The binder covers a largely nonpolar surface of its target, a nucleotide-binding domain containing protein from Kibdelosporangium philippinense, where a helix lies beside several strands and their loops. The binder is a 113-residue nanobody, numbered sequentially rather than by an antibody scheme. All structures and binding outcomes here come from computation, and none has been measured.

Target sequence: MGAAKPGPLSLSSNPPLSGKAAVLACGPSEQVTAMINAGRPDVPLIRSTPERVPELALDLVERGCRRLVVAGTEASHAVVSALGITSGTIGELEDAGVPWIHTRDLALLLVPDGFGEPELFVDATAT

Starting nanobody: QVQLQESGGGLVQPGGSLRLSCAASGTTFSKYYLGWYRQAPGKERELVASIYPSGFTVYAESVEGRFTISRDNVKNTLYLQMNSLKPEDTAMYYCRDNERGSWGQGTQVTVSS

Structure prediction before any mutation:
Amino acid sequence: MGAAKPGPLSLSSNPPLSGKAAVLACGPSEQVTAMINAGRPDVPLIRSTPERVPELALDLVERGCRRLVVAGTEASHAVVSALGITSGTIGELEDAGVPWIHTRDLALLLVPDGFGEPELFVDATAT
Amino acid sequence: QVQLQESGGGLVQPGGSLRLSCAASGTTFSKYYLGWYRQAPGKERELVASIYPSGFTVYAESVEGRFTISRDNVKNTLYLQMNSLKPEDTAMYYCRDNERGSWGQGTQVTVSS
């Protein structure tokens, strides 16, 4: 699976997920559909509710996720809070001007509700 | 017609400070993320700082520790406090409401000895 071989992504077990990207999305969107259609088996796409996103984000980071796309305004706030992040450094900007945010060991793309072009997630998770 | 108005720029010596302001008219800043950008002559416009509704702030590496973004909800104004200014901070500075994609007209900051 992809150039850097991730372990299987599992919410109930803990294989390492080093150097890989993941997407946490709340609700349906054109970006989620585009990820499914692009066939990206090396990038986990987890669809959930804002209430469950904090535990999912913590699990992904613990398992070695280094790039995390969070789709949804409420989900984005929940992830930042759960990870205890109060500040970050601006990295590359994606379409629509959404910045990658670098923290110590994790890059975050925090995408507000309804924001961006359909290809945003596919492009953001490309290697 | 732009609904955002930047102010507070000027000429300052290296090591000096400036405080930029961005006033929104016609509507209030909502819980959208807001940002300050800058553009030096011959360069592309770059994001300098953003503030998110939760109070989470992000900065370009080149300004981290020297610039502070903040918001006053009563005055409906976004601020950028710029300390320890360097010649490479010379640029036209713009605020942006990223949800709406609106830009202001800009305010010039020139850092020169």

At the start, CDR2 supplies most of the contacts, with help from Tyr33 in CDR1 and the framework residues Leu47 and Glu64. Each variant is made from, and compared with, the best design so far, called the reference.

## Variant 1: Y59A

Q: The binder's Tyr59 forms backbone-to-backbone hydrogen bonds with target Gly88 and Ile90. What does Y59A do?

A: It is predicted to be tolerated, with no real change, and the reference stays. Ala59 keeps both bonds, which suggests that they do not need the ring.

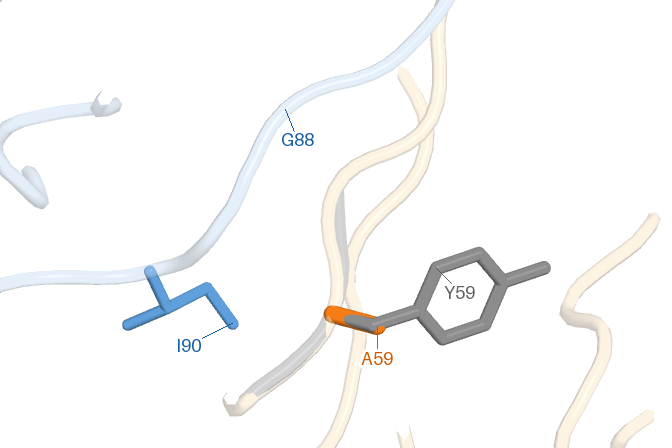
Y59A beside target Gly88 and Ile90, with the old side chain gray, the new one orange and target residues blue. Throughout, dashed lines are the polar contacts of just the one model drawn; a bond that most other predictions lack is treated as absent in the text.

## Variant 2: Y32H

Q: Tyr32, in CDR1, has no steady contact with the target. How does Y32H fare?

A: It is a predicted gain and becomes the reference. His32 makes no steady contact either, but the pose shifts. Among other changes, binder Thr57 gains a backbone hydrogen bond with target Thr86, while binder Phe56 trades target Leu110 for Gly88. The benefit is probably indirect.

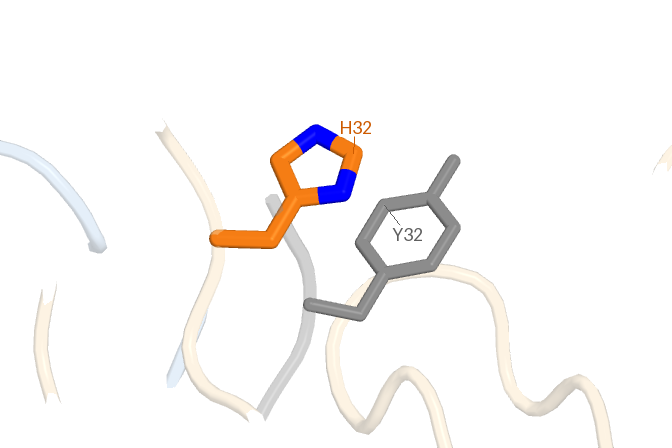
Y32H, with no target residue near enough to draw.

## Variant 3: S54F

Q: Ser54, in CDR2, only grazes target Val80 and Ser81. What follows from S54F?

A: It is predicted to stabilize the complex greatly and is carried forward. Phe54 lies against the target helix at Thr73, Ser76, His77 and Val80, and binder Tyr52 gains a hydrogen bond to the backbone of target Leu110. The broad ring likely buries surface that serine is too small to cover.

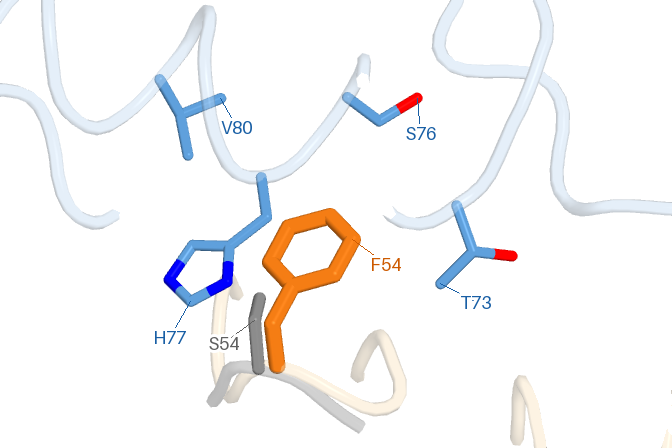
S54F with target Thr73, Ser76, His77 and Val80, the old binder laid onto the new pose.

## Variant 4: P53R and F56R

Q: The binder's Pro53 brushes target Thr73, while its Phe56 rests among target Val80, Ile85, Thr86, Ser87, Ile101 and Leu110. What happens with P53R and F56R together?

A: The result is a large predicted loss, and both are dropped. No reliable pose emerges. A charge in Phe56's mostly nonpolar pocket is a plausible cause, though the two effects cannot be separated.

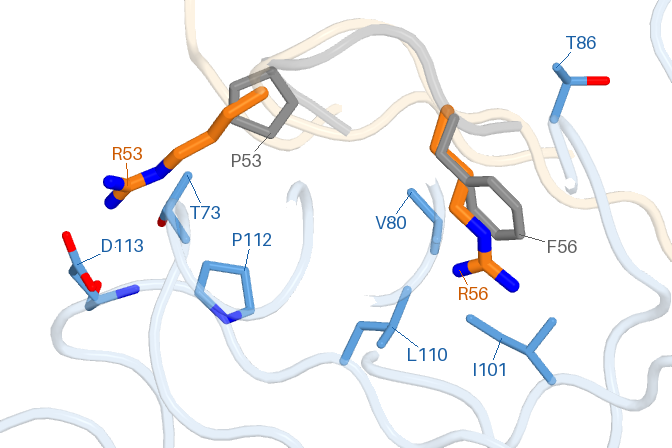
P53R and F56R laid onto the earlier pose, near target Thr73, Val80, Ile101 and Leu110.

## Variant 5: G55F

Q: The binder's Gly55 makes only marginal contact with target Thr86. Does G55F matter?

A: It is computed to be neutral, so the reference stands. Phe55 hardly reaches Thr86 either. A ring presumably adds little where it has no surface to cover.

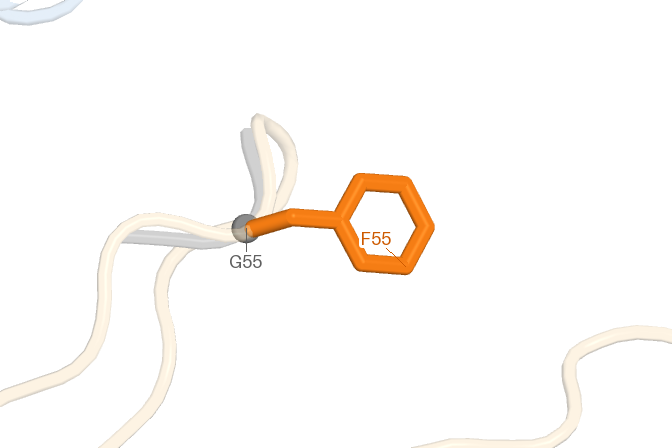
G55F, with no target residue close enough to show.

## Variant 6: F54H

Q: The binder's Phe54 covers target Thr73, Ser76, His77 and Val80. What is the effect of F54H?

A: It is predicted to be very damaging and is not kept. His54 touches only target His77, and binder Tyr52 loses its hydrogen bond. A smaller, more polar ring seems to cover this helix poorly.

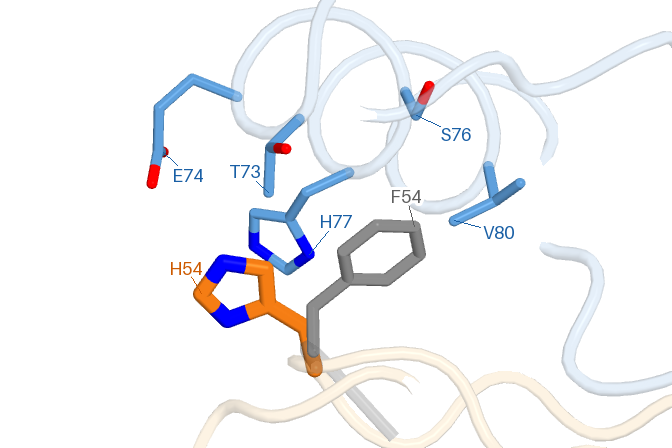
F54H beside target Thr73, Ser76, His77 and Val80.

## Variant 7: F56H

Q: The binder's Phe56 sits between target Val80 on the helix, Ile85 to Ser87, and Ile101 and Leu110 on the strands. What does F56H bring?

A: It is predicted to destabilize the complex severely, and Phe56 stays. His56 retains only target Val80 and Ile85, and binder Thr57 loses its bond with target Thr86. The pocket likely prefers a ring without polar atoms.

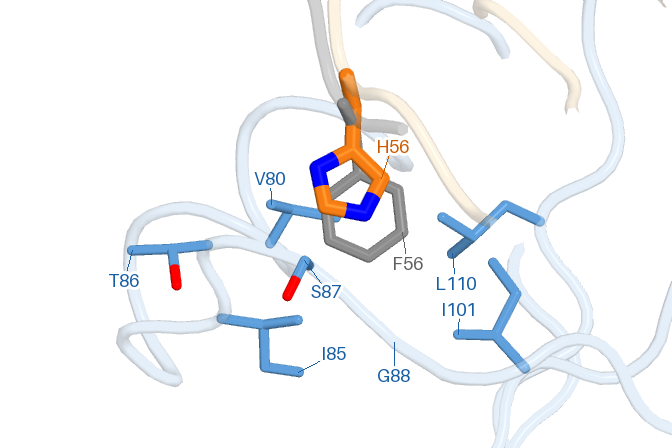
F56H among target Val80, Ile85, Ile101 and Leu110.

## Variant 8: Y59F

Q: The binder's Tyr59 pairs through its backbone with target Gly88 and Ile90. What if Y59F removes its hydroxyl?

A: The predicted outcome is essentially unchanged, and Tyr59 remains. Both bonds persist, as with alanine, again pointing to the main chain as the working part.

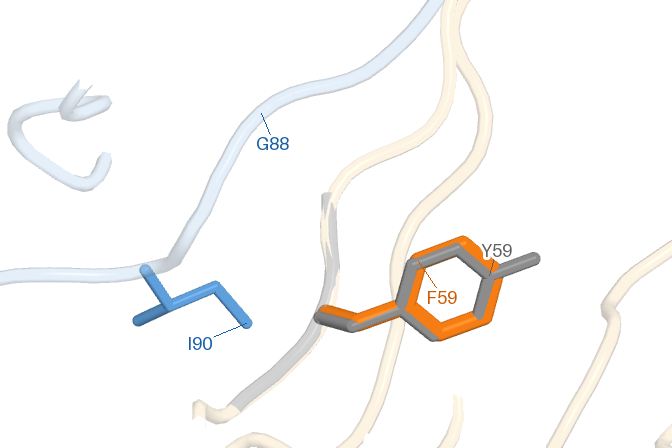
Y59F beside target Gly88 and Ile90.

## Variant 9: F54I and T57H

Q: The binder's Phe54 lies on the target helix, and its Thr57 makes backbone hydrogen bonds with target Thr86 and Gly88. How do F54I and T57H fare together?

A: They are computed to be highly unfavorable and are discarded. Ile54 reaches only target His77, and His57 has no steady contact. Reduced helix coverage and lost strand pairing could each contribute.

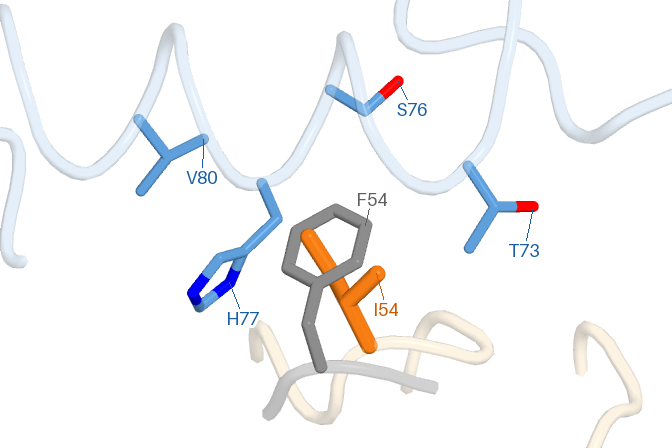
F54I beside target Thr73, Ser76, His77 and Val80.

## Variant 10: Y52K

Q: The binder's Tyr52 touches target Ile101, Leu110 and Pro112, and hydrogen-bonds to the Leu110 backbone. What comes of Y52K?

A: A large predicted loss leaves the reference as it is. The variant has no dependable pose. A flexible, charged lysine is probably a poor replacement for a ring on this nonpolar patch.

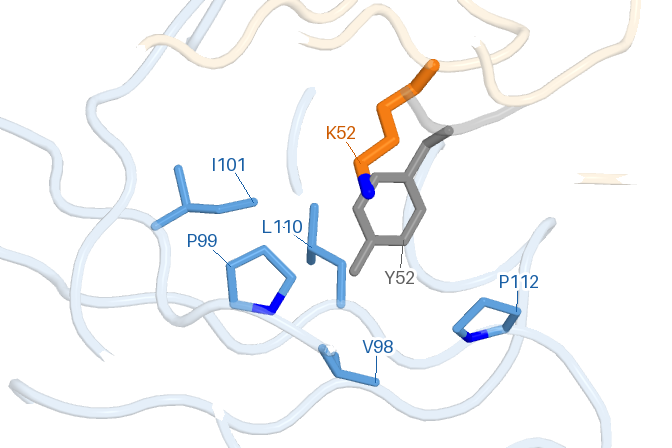
Y52K near target Pro99, Ile101, Leu110 and Pro112.

## Variant 11: Y33R and V58I

Q: The binder's Tyr33 now contacts target Pro112 and Phe115, and its Val58 meets target Gly88, Ile90 and Ile101. What do Y33R and V58I do?

A: The pair is predicted to be advantageous and forms the new reference. Arg33 hydrogen-bonds to the backbone of target Gly97 and leans on target Pro99, which Ile58 also reaches while keeping valine's contacts. Binder Tyr52 gives up its hydrogen bond and target Pro112. Fuller coverage of Pro99 may explain the gain, but neither substitution can be credited alone.

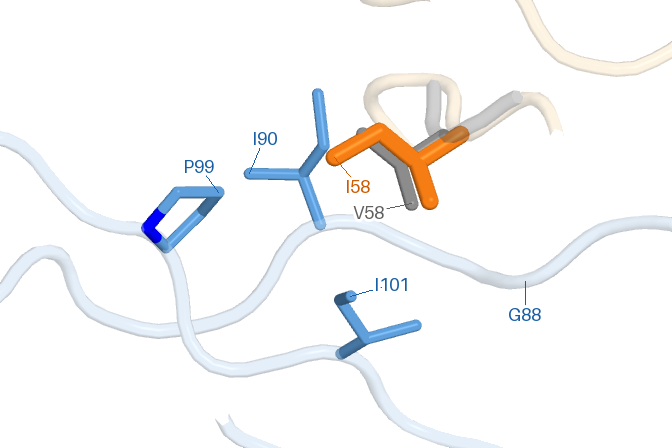
V58I with target Gly88, Ile90, Pro99 and Ile101.

## Variant 12: R33Q and F56H

Q: The binder's Arg33 engages target Gly97 and Pro99, and its Phe56 occupies the pocket beside target Val80. What follows from R33Q with F56H?

A: This combination is predicted to be severely damaging and is set aside. Its pose is uncertain. F56H alone is already a large predicted loss, so little can be learned about Gln33.

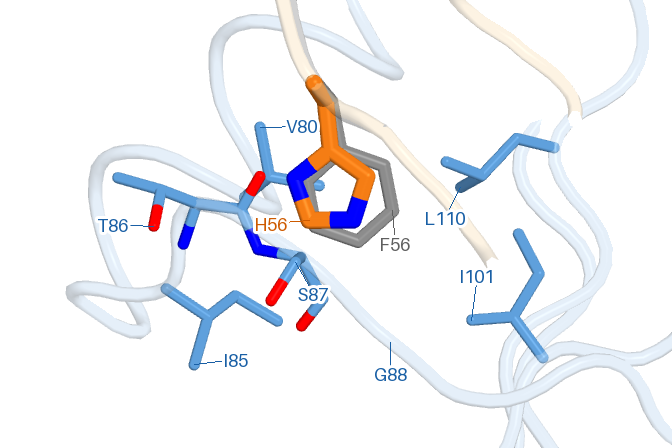
F56H laid onto the earlier pose, among target Val80, Ile85, Ile101 and Leu110.

## Variant 13: F56Y

Q: The binder's Phe56 contacts target Val80, Ile85, Thr86, Ser87, Ile101 and Leu110. What happens when F56Y adds a hydroxyl?

A: It is predicted to destabilize the complex sharply and is rejected. Tyr56 keeps those contacts and even hydrogen-bonds to the backbone of target Ser87 and Gly88, while binder Arg33 leaves target Pro99. The contacts do not explain so large a loss. Burying a polar group may cost more than its bonds repay.

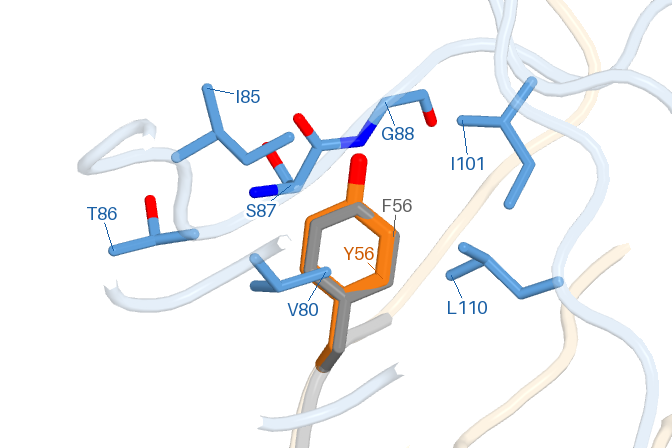
F56Y among target Val80, Ile85, Ser87, Gly88 and Ile101.

## Variant 14: F56P and Y59T

Q: The binder's Phe56 fills its pocket, and its Tyr59 pairs with target Gly88 and Ile90. How do F56P and Y59T turn out?

A: They bring a large predicted loss, and neither is retained. Pro56 touches only target Val80, whereas Thr59 preserves the backbone bonds. Given the earlier tolerance at position 59, the emptied pocket is the likelier cause.

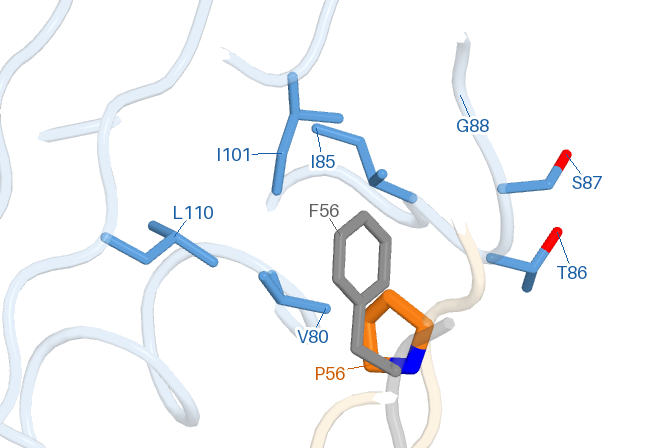
F56P near target Val80, Ile85, Ile101 and Leu110.

## Variant 15: Y52M

Q: The binder's Tyr52 now rests on target Ile101 and Leu110. What is the result of Y52M?

A: It is computed to be unfavorable, so Tyr52 stays. Met52 only skims target Ile101, and binder Arg33 and Leu47 both lose target Pro99. Nonpolar character alone seems insufficient, and the ring's shape may help seat its neighbors.

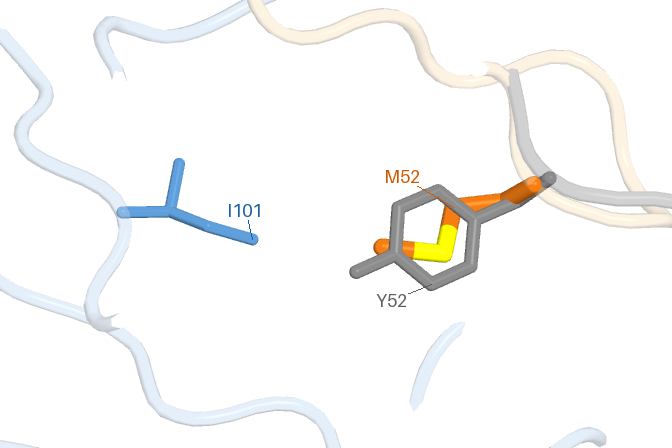
Y52M near target Ile101, the old binder laid onto the new pose.

## Variant 16: R33T and Y52A

Q: The binder's Arg33 meets target Gly97 and Pro99, and its Tyr52 covers target Ile101 and Leu110. What do R33T and Y52A yield?

A: They are predicted to be highly damaging, leaving the reference in place. No convincing pose is found. Shortening both side chains probably uncovers much of the strand surface, though each one's share is unknown.

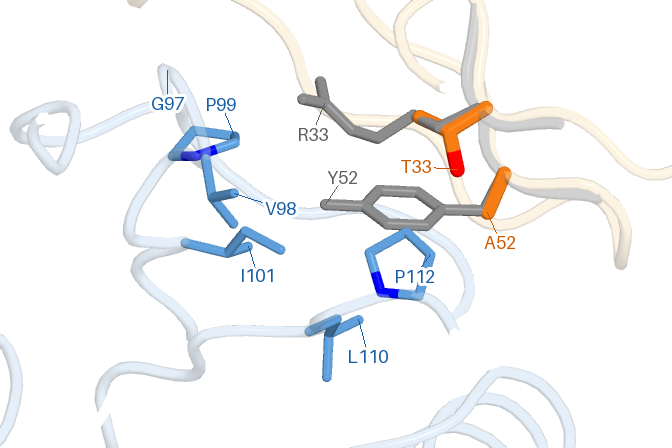
R33T and Y52A laid onto the earlier pose, near target Gly97, Pro99, Ile101 and Leu110.

## Variant 17: Y52L and F54R

Q: The binder's Tyr52 lies on target Ile101 and Leu110, and its Phe54 on the target helix. What about Y52L with F54R?

A: The pair is computed to be strongly unfavorable and is not adopted. The pose cannot be assigned with confidence. Both positions lose rings whose replacement gives predicted losses in other variants, so either could be responsible.

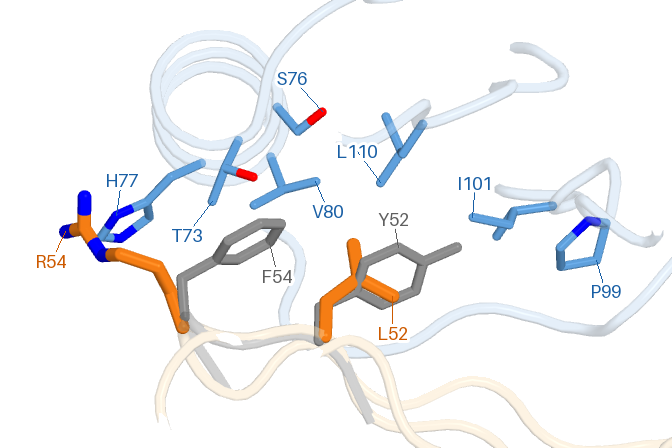
Y52L and F54R laid onto the earlier pose, near target His77, Val80, Ile101 and Leu110.

## Variant 18: P53S and E99K

Q: The binder's Pro53 grazes target Thr73, and its Glu99, in CDR3, contacts target Pro112. What is the effect of P53S and E99K?

A: They are predicted to be tolerated without a gain, and the reference holds. Ser53 remains peripheral. Lys99 touches target Asp113 and hydrogen-bonds to its backbone, but binder Arg33 loses its bond to target Gly97. These changes may offset one another.

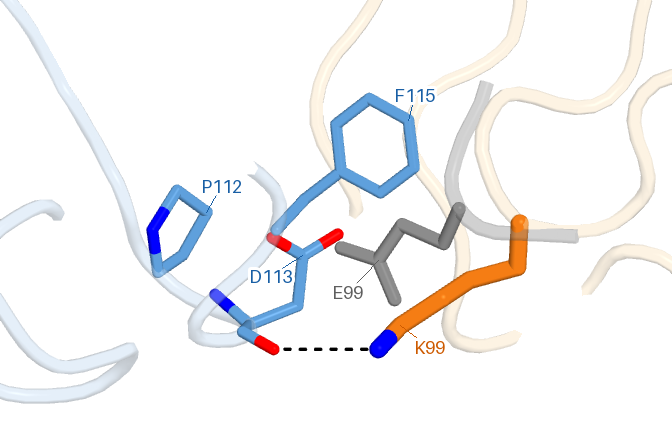
E99K near target Pro112, Asp113 and Phe115.

## Variant 19: T57L

Q: The binder's Thr57 forms backbone hydrogen bonds with target Thr86 and Gly88. What does T57L change?

A: The computed outcome is about the same, and Thr57 is kept. Leu57 preserves both bonds. Side-chain identity may matter little here provided the pairing survives, which it does not in the variant containing His57.

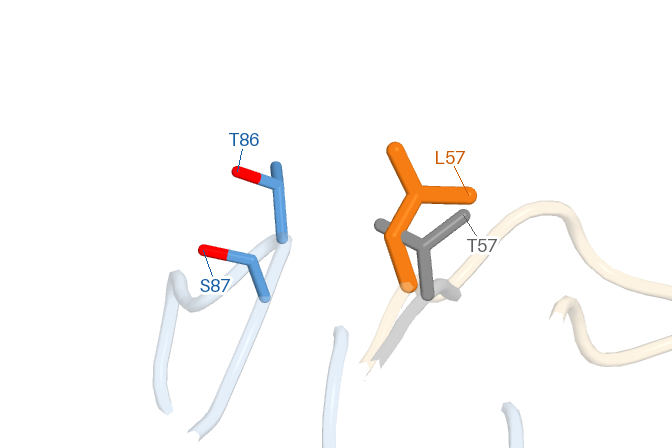
T57L beside target Thr86 and Ser87.

## The resulting design

The best design is variant 11, carrying Y32H, Y33R, S54F and V58I. It is a large predicted gain over the start, and its interface is modelled with confidence.

Final nanobody: QVQLQESGGGLVQPGGSLRLSCAASGTTFSKHRLGWYRQAPGKERELVASIYPFGFTIYAESVEGRFTISRDNVKNTLYLQMNSLKPEDTAMYYCRDNERGSWGQGTQVTVSS

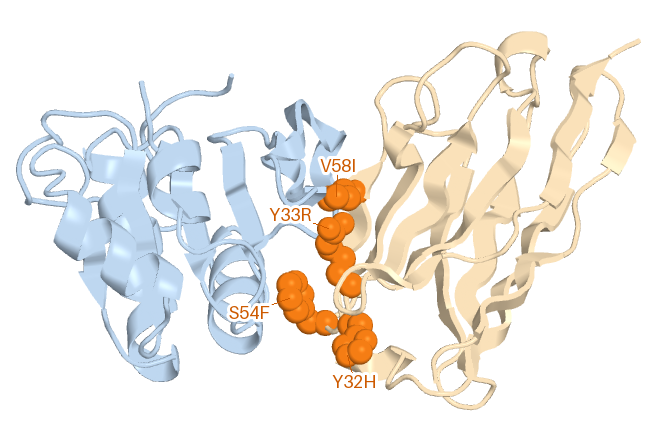
The whole final complex, with the target pale blue, the binder pale orange and side chains that differ from the start as orange spheres.

## What this target wants

The predictions favor three aromatic residues in the binder's CDR2: Phe54 on the target helix from Thr73 to Val80, Phe56 in the pocket lined by target Val80, Ile85, Ile101 and Leu110, and Tyr52 over target Ile101 and Leu110. They also favor intact backbone pairing from binder positions 57 and 59 to target Thr86, Gly88 and Ile90, with some freedom in the side chains. Binder Arg33 and Ile58 are favored as a pair around target Pro99, and His32 appears to help indirectly.

The predictions argue against shrinking those three rings, replacing them with charged side chains, or putting even a hydroxyl into the pocket at binder position 56. Extra bulk at position 55 brings no predicted benefit, and an added hydrogen bond is no guarantee of a predicted gain.